Tuning an antibody Fv against a Sphingobacterium DUF4783 protein

Our target is a DUF4783 domain-containing protein from Sphingobacterium, or possibly one domain of it: MGKILYVLIFILSVFDPSNFREIDKMIGNALRNGDAKELSKFFTSSVKISIHRNVQIASKYQAELIVSEYLSENKLSEIKISRLNESQPNHLVVYNAKTHNKPIRILIKTVKLKESEFISEFRVE

Our starting binder is this antibody Fv: VH: QVQLVQSGAEVKKPGASVKVSCKASGYTFTDSAINWMRQAPGQGLEWMGWIDPDDDQTTYADKFQGRVTFTLDTSISTAYMELSRLRSDDTAVYYCARTDLRGLSLALDYWGQGTLVTVSS VL: DVVMTQSPLSLPVTLGQPASISCRSSQSLLHYLKDNNLHWYLQKPGQSPQLLIYLASNRFSGVPDRFSGSGSGTDFTLKISRVEAEDVGVYYCMQSLQGPFTFGQGTKLEIK

Here is the predicted structure of the unmutated complex.
């Protein structure tokens, strides 16, 4: 009885929200590096892309090209992750950053497919 | 050669459901989304939504949300559209059409032949 | 939703003469990568629609070069340089920039 409970607790600790946080860190690192190809590994097959006033639905391929163009023209610095988990589902993460010495926010919505998280929306504000 | 072949015409009573099939051939099924449109008699075209065979992700136009369901059977390269709680104003020709997700456009490049659904008491 | 407005809604044309169809969107259809997400379809009598022009100006495979598309942003035009009998039908513009994808009302082209 104790061994079974102990193993379940350890399994839950290993597969716990830290995997969800892993994707948040990986996304953050890809943003820091301007690496849209790395980000695209996490895209769903169709992604809502909002860059300021330009709102569009995009295939995974189009989304990679759009984000690549944006990040090449708008290198990000000082990225800080914040979450709205306290008042909302933990599928929306905000990356506060700077580009051209001005503050900017990148909002990333994820959906869970089986045991993995994928980006369904990429928004720049 | 890309082909989309739809199931035959259907006659339904109000309150029933209808399921239309769309069998695709001539391309890699998971490389393209399947869109659904309808056209009431003598009217224009209306987009109902799409389903992506790669991950089964669906998008429904708000007007149909809650009444329409898109599904797939990838083993036979077939998409399905089911519309429930039918009304007489759902009488239309229903079309499937594909969008090549490997391209830069979301145009509807190949269309099925259409399926007439008649809803009458 | 993006509203697509076509004019004219009815277009009688003499064989061999040019035809022009206008499509206006309620907002710009420019993609972030600078493409216009505007497409043209022809629905011949008794048939399903077929793609003619994608991204405002690109002819789809097999479409005759008498068809051309132009415009940018909110204003788009489909031109037929010399109308043939097989061109009869209803022409639709469609935007695919945002969901829901939306069509114009259609322009019925017919021979005088």
């Amino acid at each position: 009885m104790g061994k079974i409970l102990y193993v379940l607790i350890f399994i839950l600790s290993v597969f716990d929200p830290s995997n969800f946080r892993e994707i948040d860190k990986m996304i953050g690192n890809a943003l820091r590096n301007g690496d849209a190809k790395e980000l695209s590994k996490f895209f769903t097959s169709s992604v809502k892309i909002s860059i300021h006033r330009n709102v569009q639905i995009a295939s995974k391929y189009q989304a990679e090209l759009i984000v690549s163009e944006y990040l090449s023209e708008n290198k990000l610095s000082e990225i800080k992750i914040s979450r709205l988990n306290e008042s909302q589902p933990n599928h929306l993460v905000v990356y506060n950053a700077k580009t051209h010495n001005k503050p900017i926010r990148i909002l990333i919505k994820t959906v869970k497919l089986k045991e993995s998280e994928f980006i369904s929306e990429f928004r720049v504000e | 050669q890309v082909q989309l072949v739809q199931s035959g015409a259907e006659v339904k009573k109000p309150g029933a459901s209808v399921k239309v099939s769309c069998k695709a051939s001539g391309y890699t099924f998971t490389d393209s989304a399947i869109n659904w449109m309808r056209q009431a008699p003598g009217q224009g075209l209306e987009w109902m939504g799409w389903i992506d065979p790669d991950d089964d992700q669906t998008t429904y136009a708000d007007k149909f949300q809650g009444r329409v369901t898109f599904t797939l059977d990838t083993s036979i390269s077939t998409a399905y559209m089911e519309l429930s709680r039918l009304r007489s104003d759902d009488t239309a020709v229903y079309y499937c059409a594909r969008t090549d997700l490997r391209g830069l456009s979301l145009a509807l490049d190949y269309w099925g032949q259409g399926t007439l659904v008649t809803v009458s008491s | 939703d993006v509203v697509m407005t076509q004019s004219p809604l009815s277009l009688p044309v003499t064989l061999g003469q040019p035809a022009s169809i206008s499509c206006r969107s309620s907002q710009s259809l420019l993609h972030y990568l600078k493409d216009n997400n505007l497409h043209w379809y022809l629905q011949k009598p008794g048939q399903s629609p077929q793609l003619l022009i994608y991204l405002a100006s690109n002819r789809f495979s097999g479409v005759p070069d008498r068809f051309s598309g132009s415009g940018s942003g909110t204003d788009f035009t489909l031109k037929i340089s010399r109308v043939e009998a097989e061109d009869v039908g209803v022409y639709y513009c469609m935007q695919s920039l945002q969901g829901p994808f939306t069509f114009g009302q259609g322009t019925k082209l017919e021979i005088k």

The site has three parts. The target's Thr44, Ser45 and Ser46 face heavy-chain CDR-H2. A strand carrying Gln56, Ile57 and Ser59 meets CDR-H3 and the light-chain loops, and a helical surface including Leu65, Ile66, Glu69 and Tyr70 supports CDR-L1. Binder residues are marked heavy-chain or light-chain, and numbering runs sequentially along each chain. All structures and binding outcomes here come from computation, not experiment.

1. Heavy-chain Asp55 hydrogen-bonds to the side chain and backbone of target Ser45. Does p.Asp55Thr outperform the starting design, our first incumbent? No, they are predicted to perform alike, so aspartate stays. Threonine gives up both bonds but rests against target Leu113, while heavy-chain Gly103 gains a backbone hydrogen bond to target Ser59. The gains may offset the losses.

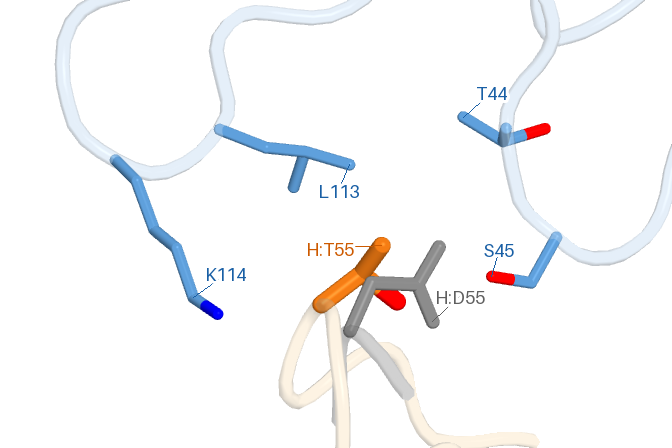
Heavy-chain p.Asp55Thr, with the old side chain gray, the new one orange, and target Thr44, Ser45, Leu113 and Lys114 blue. Dashes in these pictures mark polar contacts in a single prediction; a bond that most other predictions lack is treated as absent in the text.

2. Light-chain Gly99, in CDR-L3, only grazes target Ile57. Is it correct to say that p.Gly99Phe outperforms the incumbent? Correct; predicted binding improves, and we keep the mutation. The ring packs against Ile57, a contact that light-chain Phe101 now loses. Position 99 is perhaps the better place from which to cover this hydrophobic side chain.

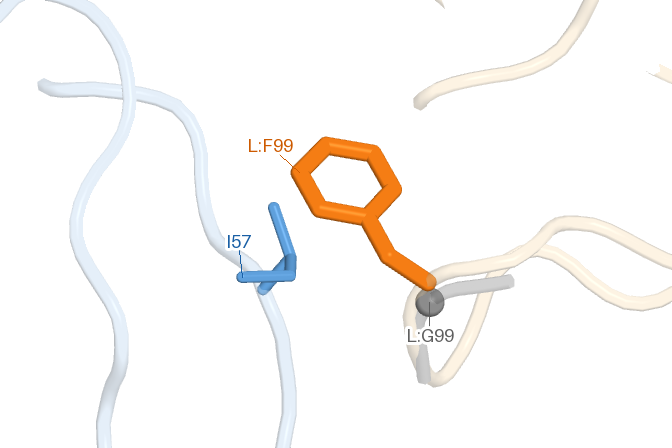
Light-chain p.Gly99Phe beside target Ile57.

3. Heavy-chain Asp54, in CDR-H2, brushes target Ser45. After p.Asp54Glu, does the antibody bind more or less avidly? Apparently neither; modelled binding looks unchanged, and the incumbent stands. Glutamate carries the same charge one carbon farther out, yet makes no more of the contact.

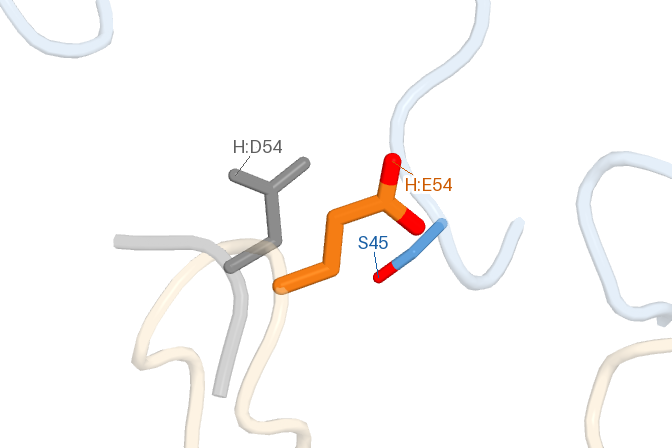
Heavy-chain p.Asp54Glu beside target Ser45.

4. Heavy-chain Leu106, in CDR-H3, lies against target Ile57. Can you tell whether p.Leu106Asn gives the target a stronger partner? The prediction is a weaker one, so leucine stays. Asparagine only skims target Ile57 and Gln62. Its polar amide is probably a poor substitute for hydrocarbon next to an isoleucine.

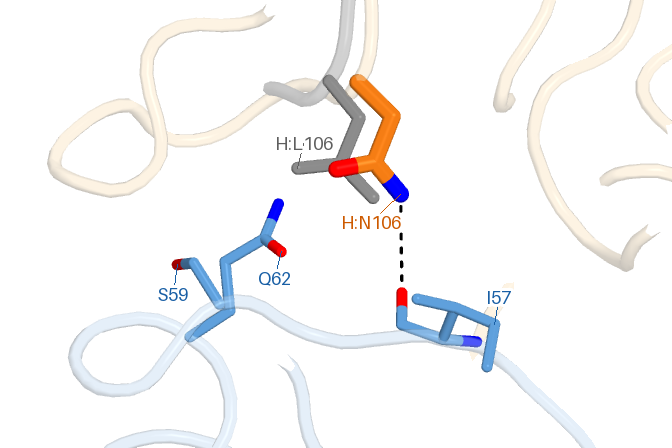
Heavy-chain p.Leu106Asn with target Ile57, Ser59 and Gln62.

5. Return to heavy-chain Asp54 and its glancing contact with target Ser45. Does p.Asp54Gly leave binding unchanged? Yes, by the prediction, and we keep the incumbent. Glycine remains at the edge of Ser45, while light-chain His31 gains a hydrogen bond to target Gln56. Since the side chain can be lengthened or removed, it seems to contribute little.

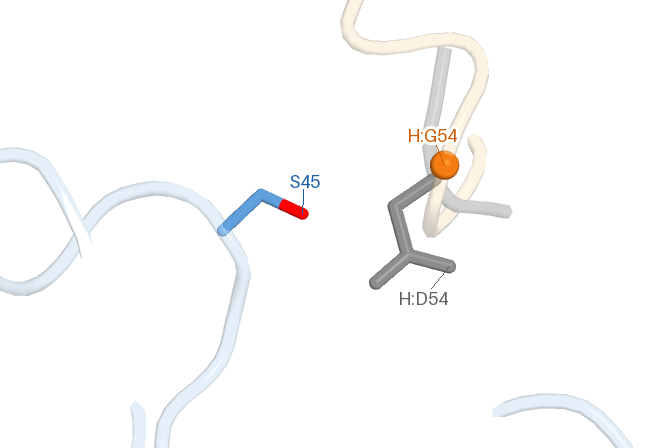
Heavy-chain p.Asp54Gly beside target Ser45.

6. Light-chain Tyr32, in CDR-L1, nestles against target Ile51, Ile66, Glu69 and Tyr70, and its backbone hydrogen-bonds to target Gln56. Does p.Tyr32Val outperform the incumbent? No, it is predicted to underperform, and we discard it. Valine keeps only the two isoleucines, although light-chain His31 picks up a bond to Gln56. A short, branched side chain apparently cannot span the patch that the ring covers.

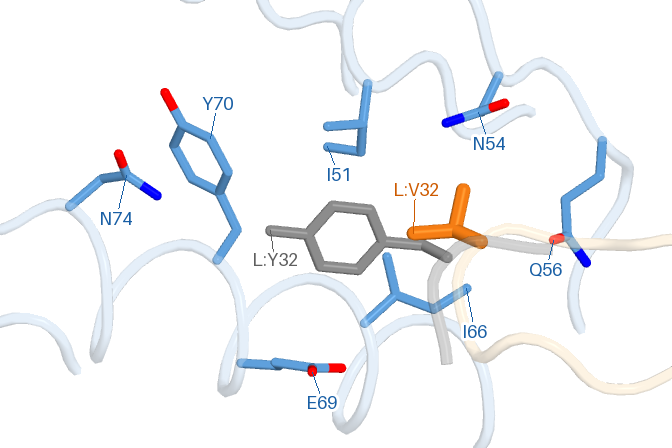
Light-chain p.Tyr32Val with target residues including Ile51, Gln56, Ile66, Glu69 and Tyr70.

7. Heavy-chain Asp52, in CDR-H2, hydrogen-bonds to target Ser45. Would it be correct to say that p.Asp52Asn outperforms the incumbent? It would; the predicted gain is large, and this becomes our incumbent. Asparagine keeps the bond and adds packing against Ser45. Heavy-chain Asp55 also closes against that serine, while heavy-chain Gln57 gains a hydrogen bond to target Thr44 and packing against target Ser46. Removing one charge from a loop crowded with aspartates may ease repulsion and make it cheaper to shed water.

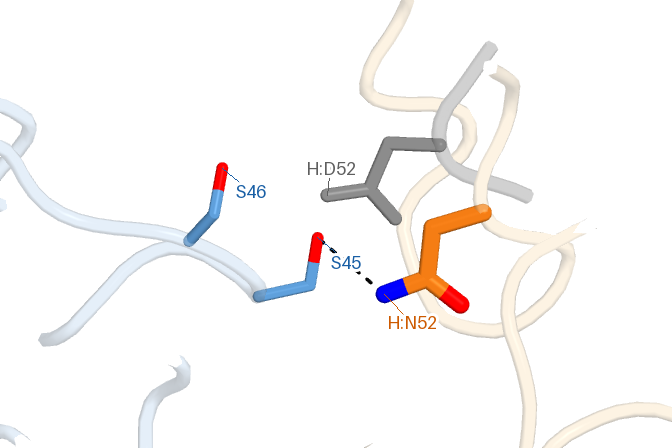
Heavy-chain p.Asp52Asn with target Ser45 and Ser46.

8. Heavy-chain Arg102, in CDR-H3, scarcely reaches target Tyr61. After p.Arg102Lys, is binding more or less avid? Neither, the prediction suggests, so arginine stays. Lysine preserves both the positive charge and the marginal contact, which probably leaves the target little to distinguish.

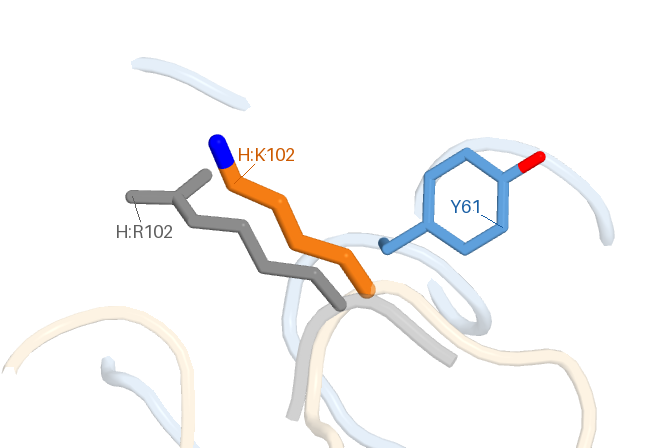
Heavy-chain p.Arg102Lys beside target Tyr61.

9. Heavy-chain Asp55 now makes its two hydrogen bonds to target Ser45 while resting against that serine and target Leu113. Would you expect p.Asp55Lys to give the target a stronger partner? It gives a weaker one in the model, and we drop it. Lysine lies against target Leu113 and Phe118 but forfeits the bonds. Heavy-chain Asp56 loses its salt bridge to target Lys114, and heavy-chain Gln57 loses hydrogen bonds to target Ser45 and Ser46. A long, positive side chain near Lys114 plausibly unsettles the whole network.

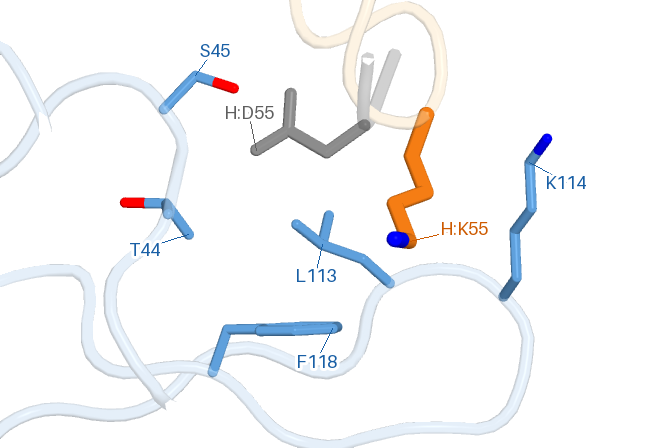
Heavy-chain p.Asp55Lys with target Thr44, Ser45, Leu113, Lys114 and Phe118.

10. Heavy-chain Ser105, in CDR-H3, sits at the fringe of target Gln62. Does p.Ser105Val leave binding unchanged? Yes, computed binding is about the same, and serine stays. Valine is equally peripheral. Heavy-chain Leu104 gains packing against Gln62 as light-chain Leu33 loses it against target Glu69, perhaps an even trade.

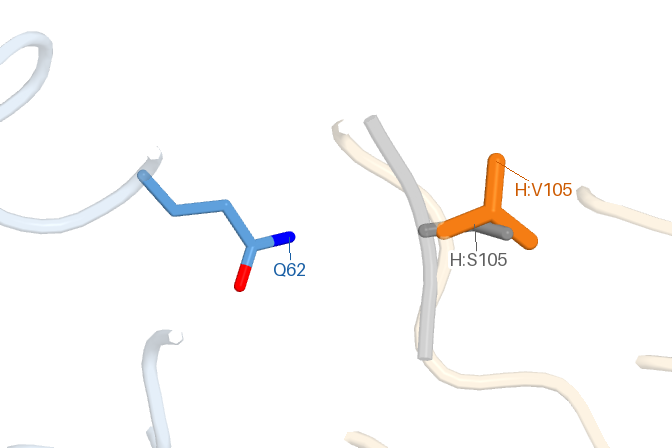
Heavy-chain p.Ser105Val beside target Gln62.

11. Light-chain Ser96, in CDR-L3, makes faint contact with target Ile57. Does p.Ser96Asn outperform the incumbent? No, their predicted performance is alike, and the incumbent remains. Asparagine finds no lasting contact with the target, but there was presumably little to lose.

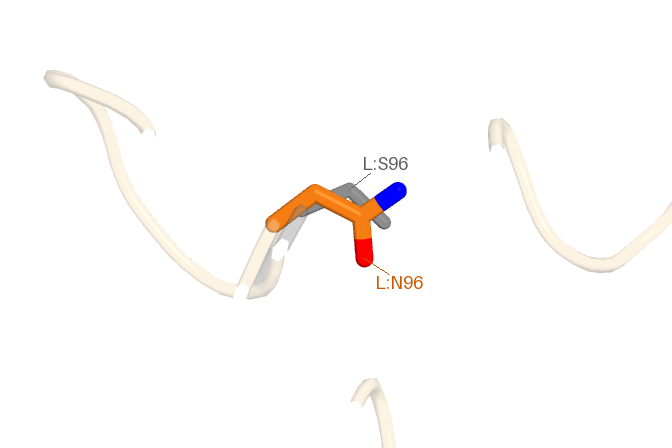
Light-chain p.Ser96Asn, with no target residue near enough to draw.

12. Consider heavy-chain Asp55 again, bonded to target Ser45 and touching target Leu113. Is it correct to say that p.Asp55Gly outperforms the incumbent? Incorrect; predicted binding is far worse, and aspartate stays. Glycine has no steady hold on the target. The salt bridge from heavy-chain Asp56 to target Lys114 disappears, as do bonds from heavy-chain Gln57 to target Thr44 and Ser45. New contacts elsewhere, including a hydrogen bond from light-chain Tyr32 to target Glu73, do not compensate. Since threonine is tolerated in the starting design, this position may need a compact polar side chain to brace the loop.

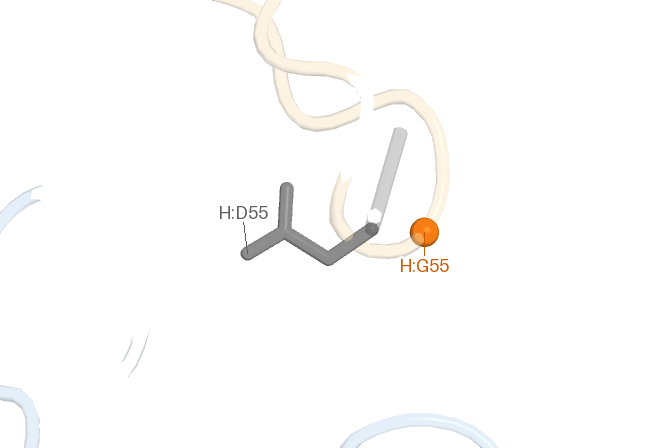
Heavy-chain p.Asp55Gly, with the old binder laid onto the new pose and no target residue near enough to draw.

13. Light-chain His31, in CDR-L1, hydrogen-bonds to target Gln56 and presses against both it and target Ile66. After p.His31Thr, does the antibody bind more or less avidly? More avidly, the prediction suggests, and we carry the mutation forward. Threonine retains only the packing against Gln56, and light-chain Tyr32 loses its backbone bond to that residue. The contacts do not explain this gain.

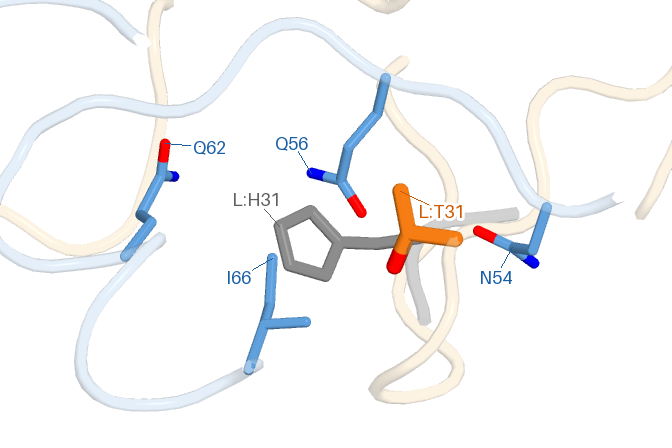
Light-chain p.His31Thr with target Asn54, Gln56, Gln62 and Ile66.

14. Heavy-chain Asp56, in CDR-H2, forms a salt bridge with target Lys114. Can you judge whether p.Asp56Glu gives the target a stronger partner? The model gives an equivalent one, so aspartate stays. Glutamate keeps the charge but hardly meets the lysine, suggesting that this bridge alone is worth little.

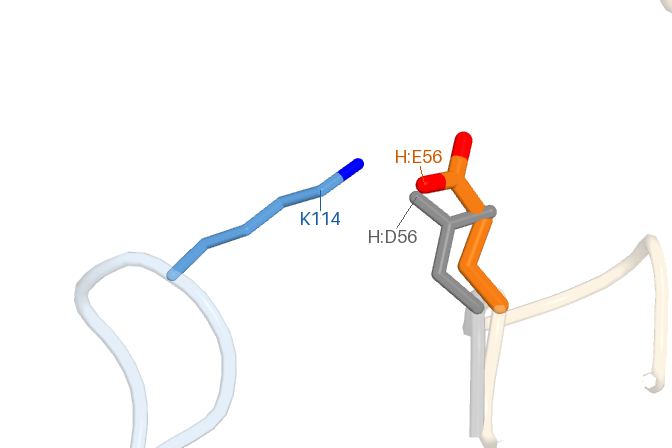
Heavy-chain p.Asp56Glu beside target Lys114.

15. Light-chain Gln98, in CDR-L3, lightly touches target Ile57. Does p.Gln98Arg leave binding unchanged? Yes, as predicted binding goes, and glutamine stays. Arginine brings its positive charge near target Lys48, but water and the flexibility of both side chains may soften the repulsion.

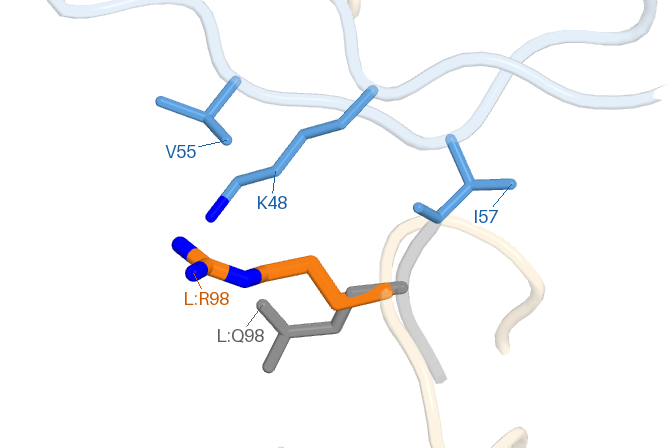
Light-chain p.Gln98Arg with target Lys48, Val55 and Ile57.

16. Light-chain Tyr32 still covers target Ile51, Ile66, Glu69 and Tyr70, with its backbone now bonded to target Asn54. Does p.Tyr32Phe outperform the incumbent? No, they are predicted to perform alike, and tyrosine stays. Phenylalanine loses the backbone bond but covers the same patch. Set beside the valine trial, this suggests that the ring matters and the hydroxyl is dispensable.

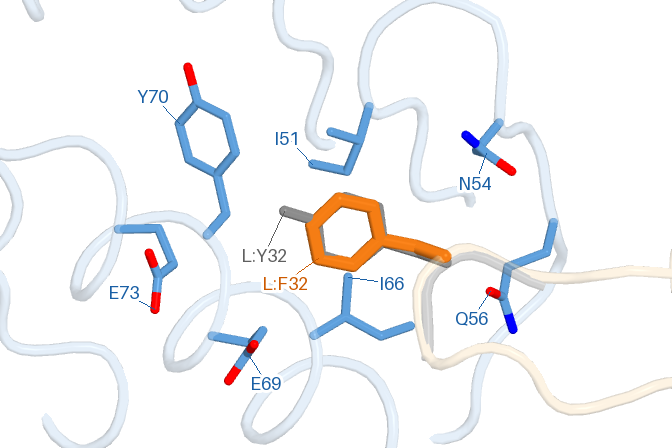
Light-chain p.Tyr32Phe with target residues including Ile51, Asn54, Ile66, Glu69 and Tyr70.

The best design combines heavy-chain p.Asp52Asn with light-chain p.His31Thr and p.Gly99Phe. It is predicted to bind far better than the start, with a confidently modelled interface.

Its sequence is: VH: QVQLVQSGAEVKKPGASVKVSCKASGYTFTDSAINWMRQAPGQGLEWMGWINPDDDQTTYADKFQGRVTFTLDTSISTAYMELSRLRSDDTAVYYCARTDLRGLSLALDYWGQGTLVTVSS VL: DVVMTQSPLSLPVTLGQPASISCRSSQSLLTYLKDNNLHWYLQKPGQSPQLLIYLASNRFSGVPDRFSGSGSGTDFTLKISRVEAEDVGVYYCMQSLQFPFTFGQGTKLEIK

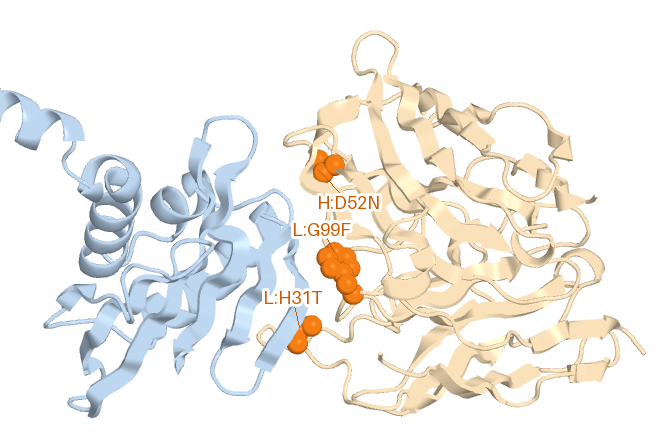
The final complex, with the target pale blue, the binder pale orange, and side chains that differ from the start as orange spheres.

So what does this target want? Around its Ser45, the predictions favor a close hydrogen-bond network: neutral asparagine at heavy-chain 52 and a compact polar residue such as aspartate at heavy-chain 55, alongside heavy-chain Gln57. At target Ile57, they favor hydrophobic cover from heavy-chain Leu106 and light-chain Phe99. Against the helical patch, they favor an aromatic ring at light-chain 32, with threonine preferred to histidine at light-chain 31.

The substitutions tried at heavy-chain 54, 56, 102 and 105 and light-chain 96 and 98 make little predicted difference. What the predictions warn against is lysine or glycine at heavy-chain 55, a polar amide at heavy-chain 106, and shrinking the ring at light-chain 32 to a small branched side chain.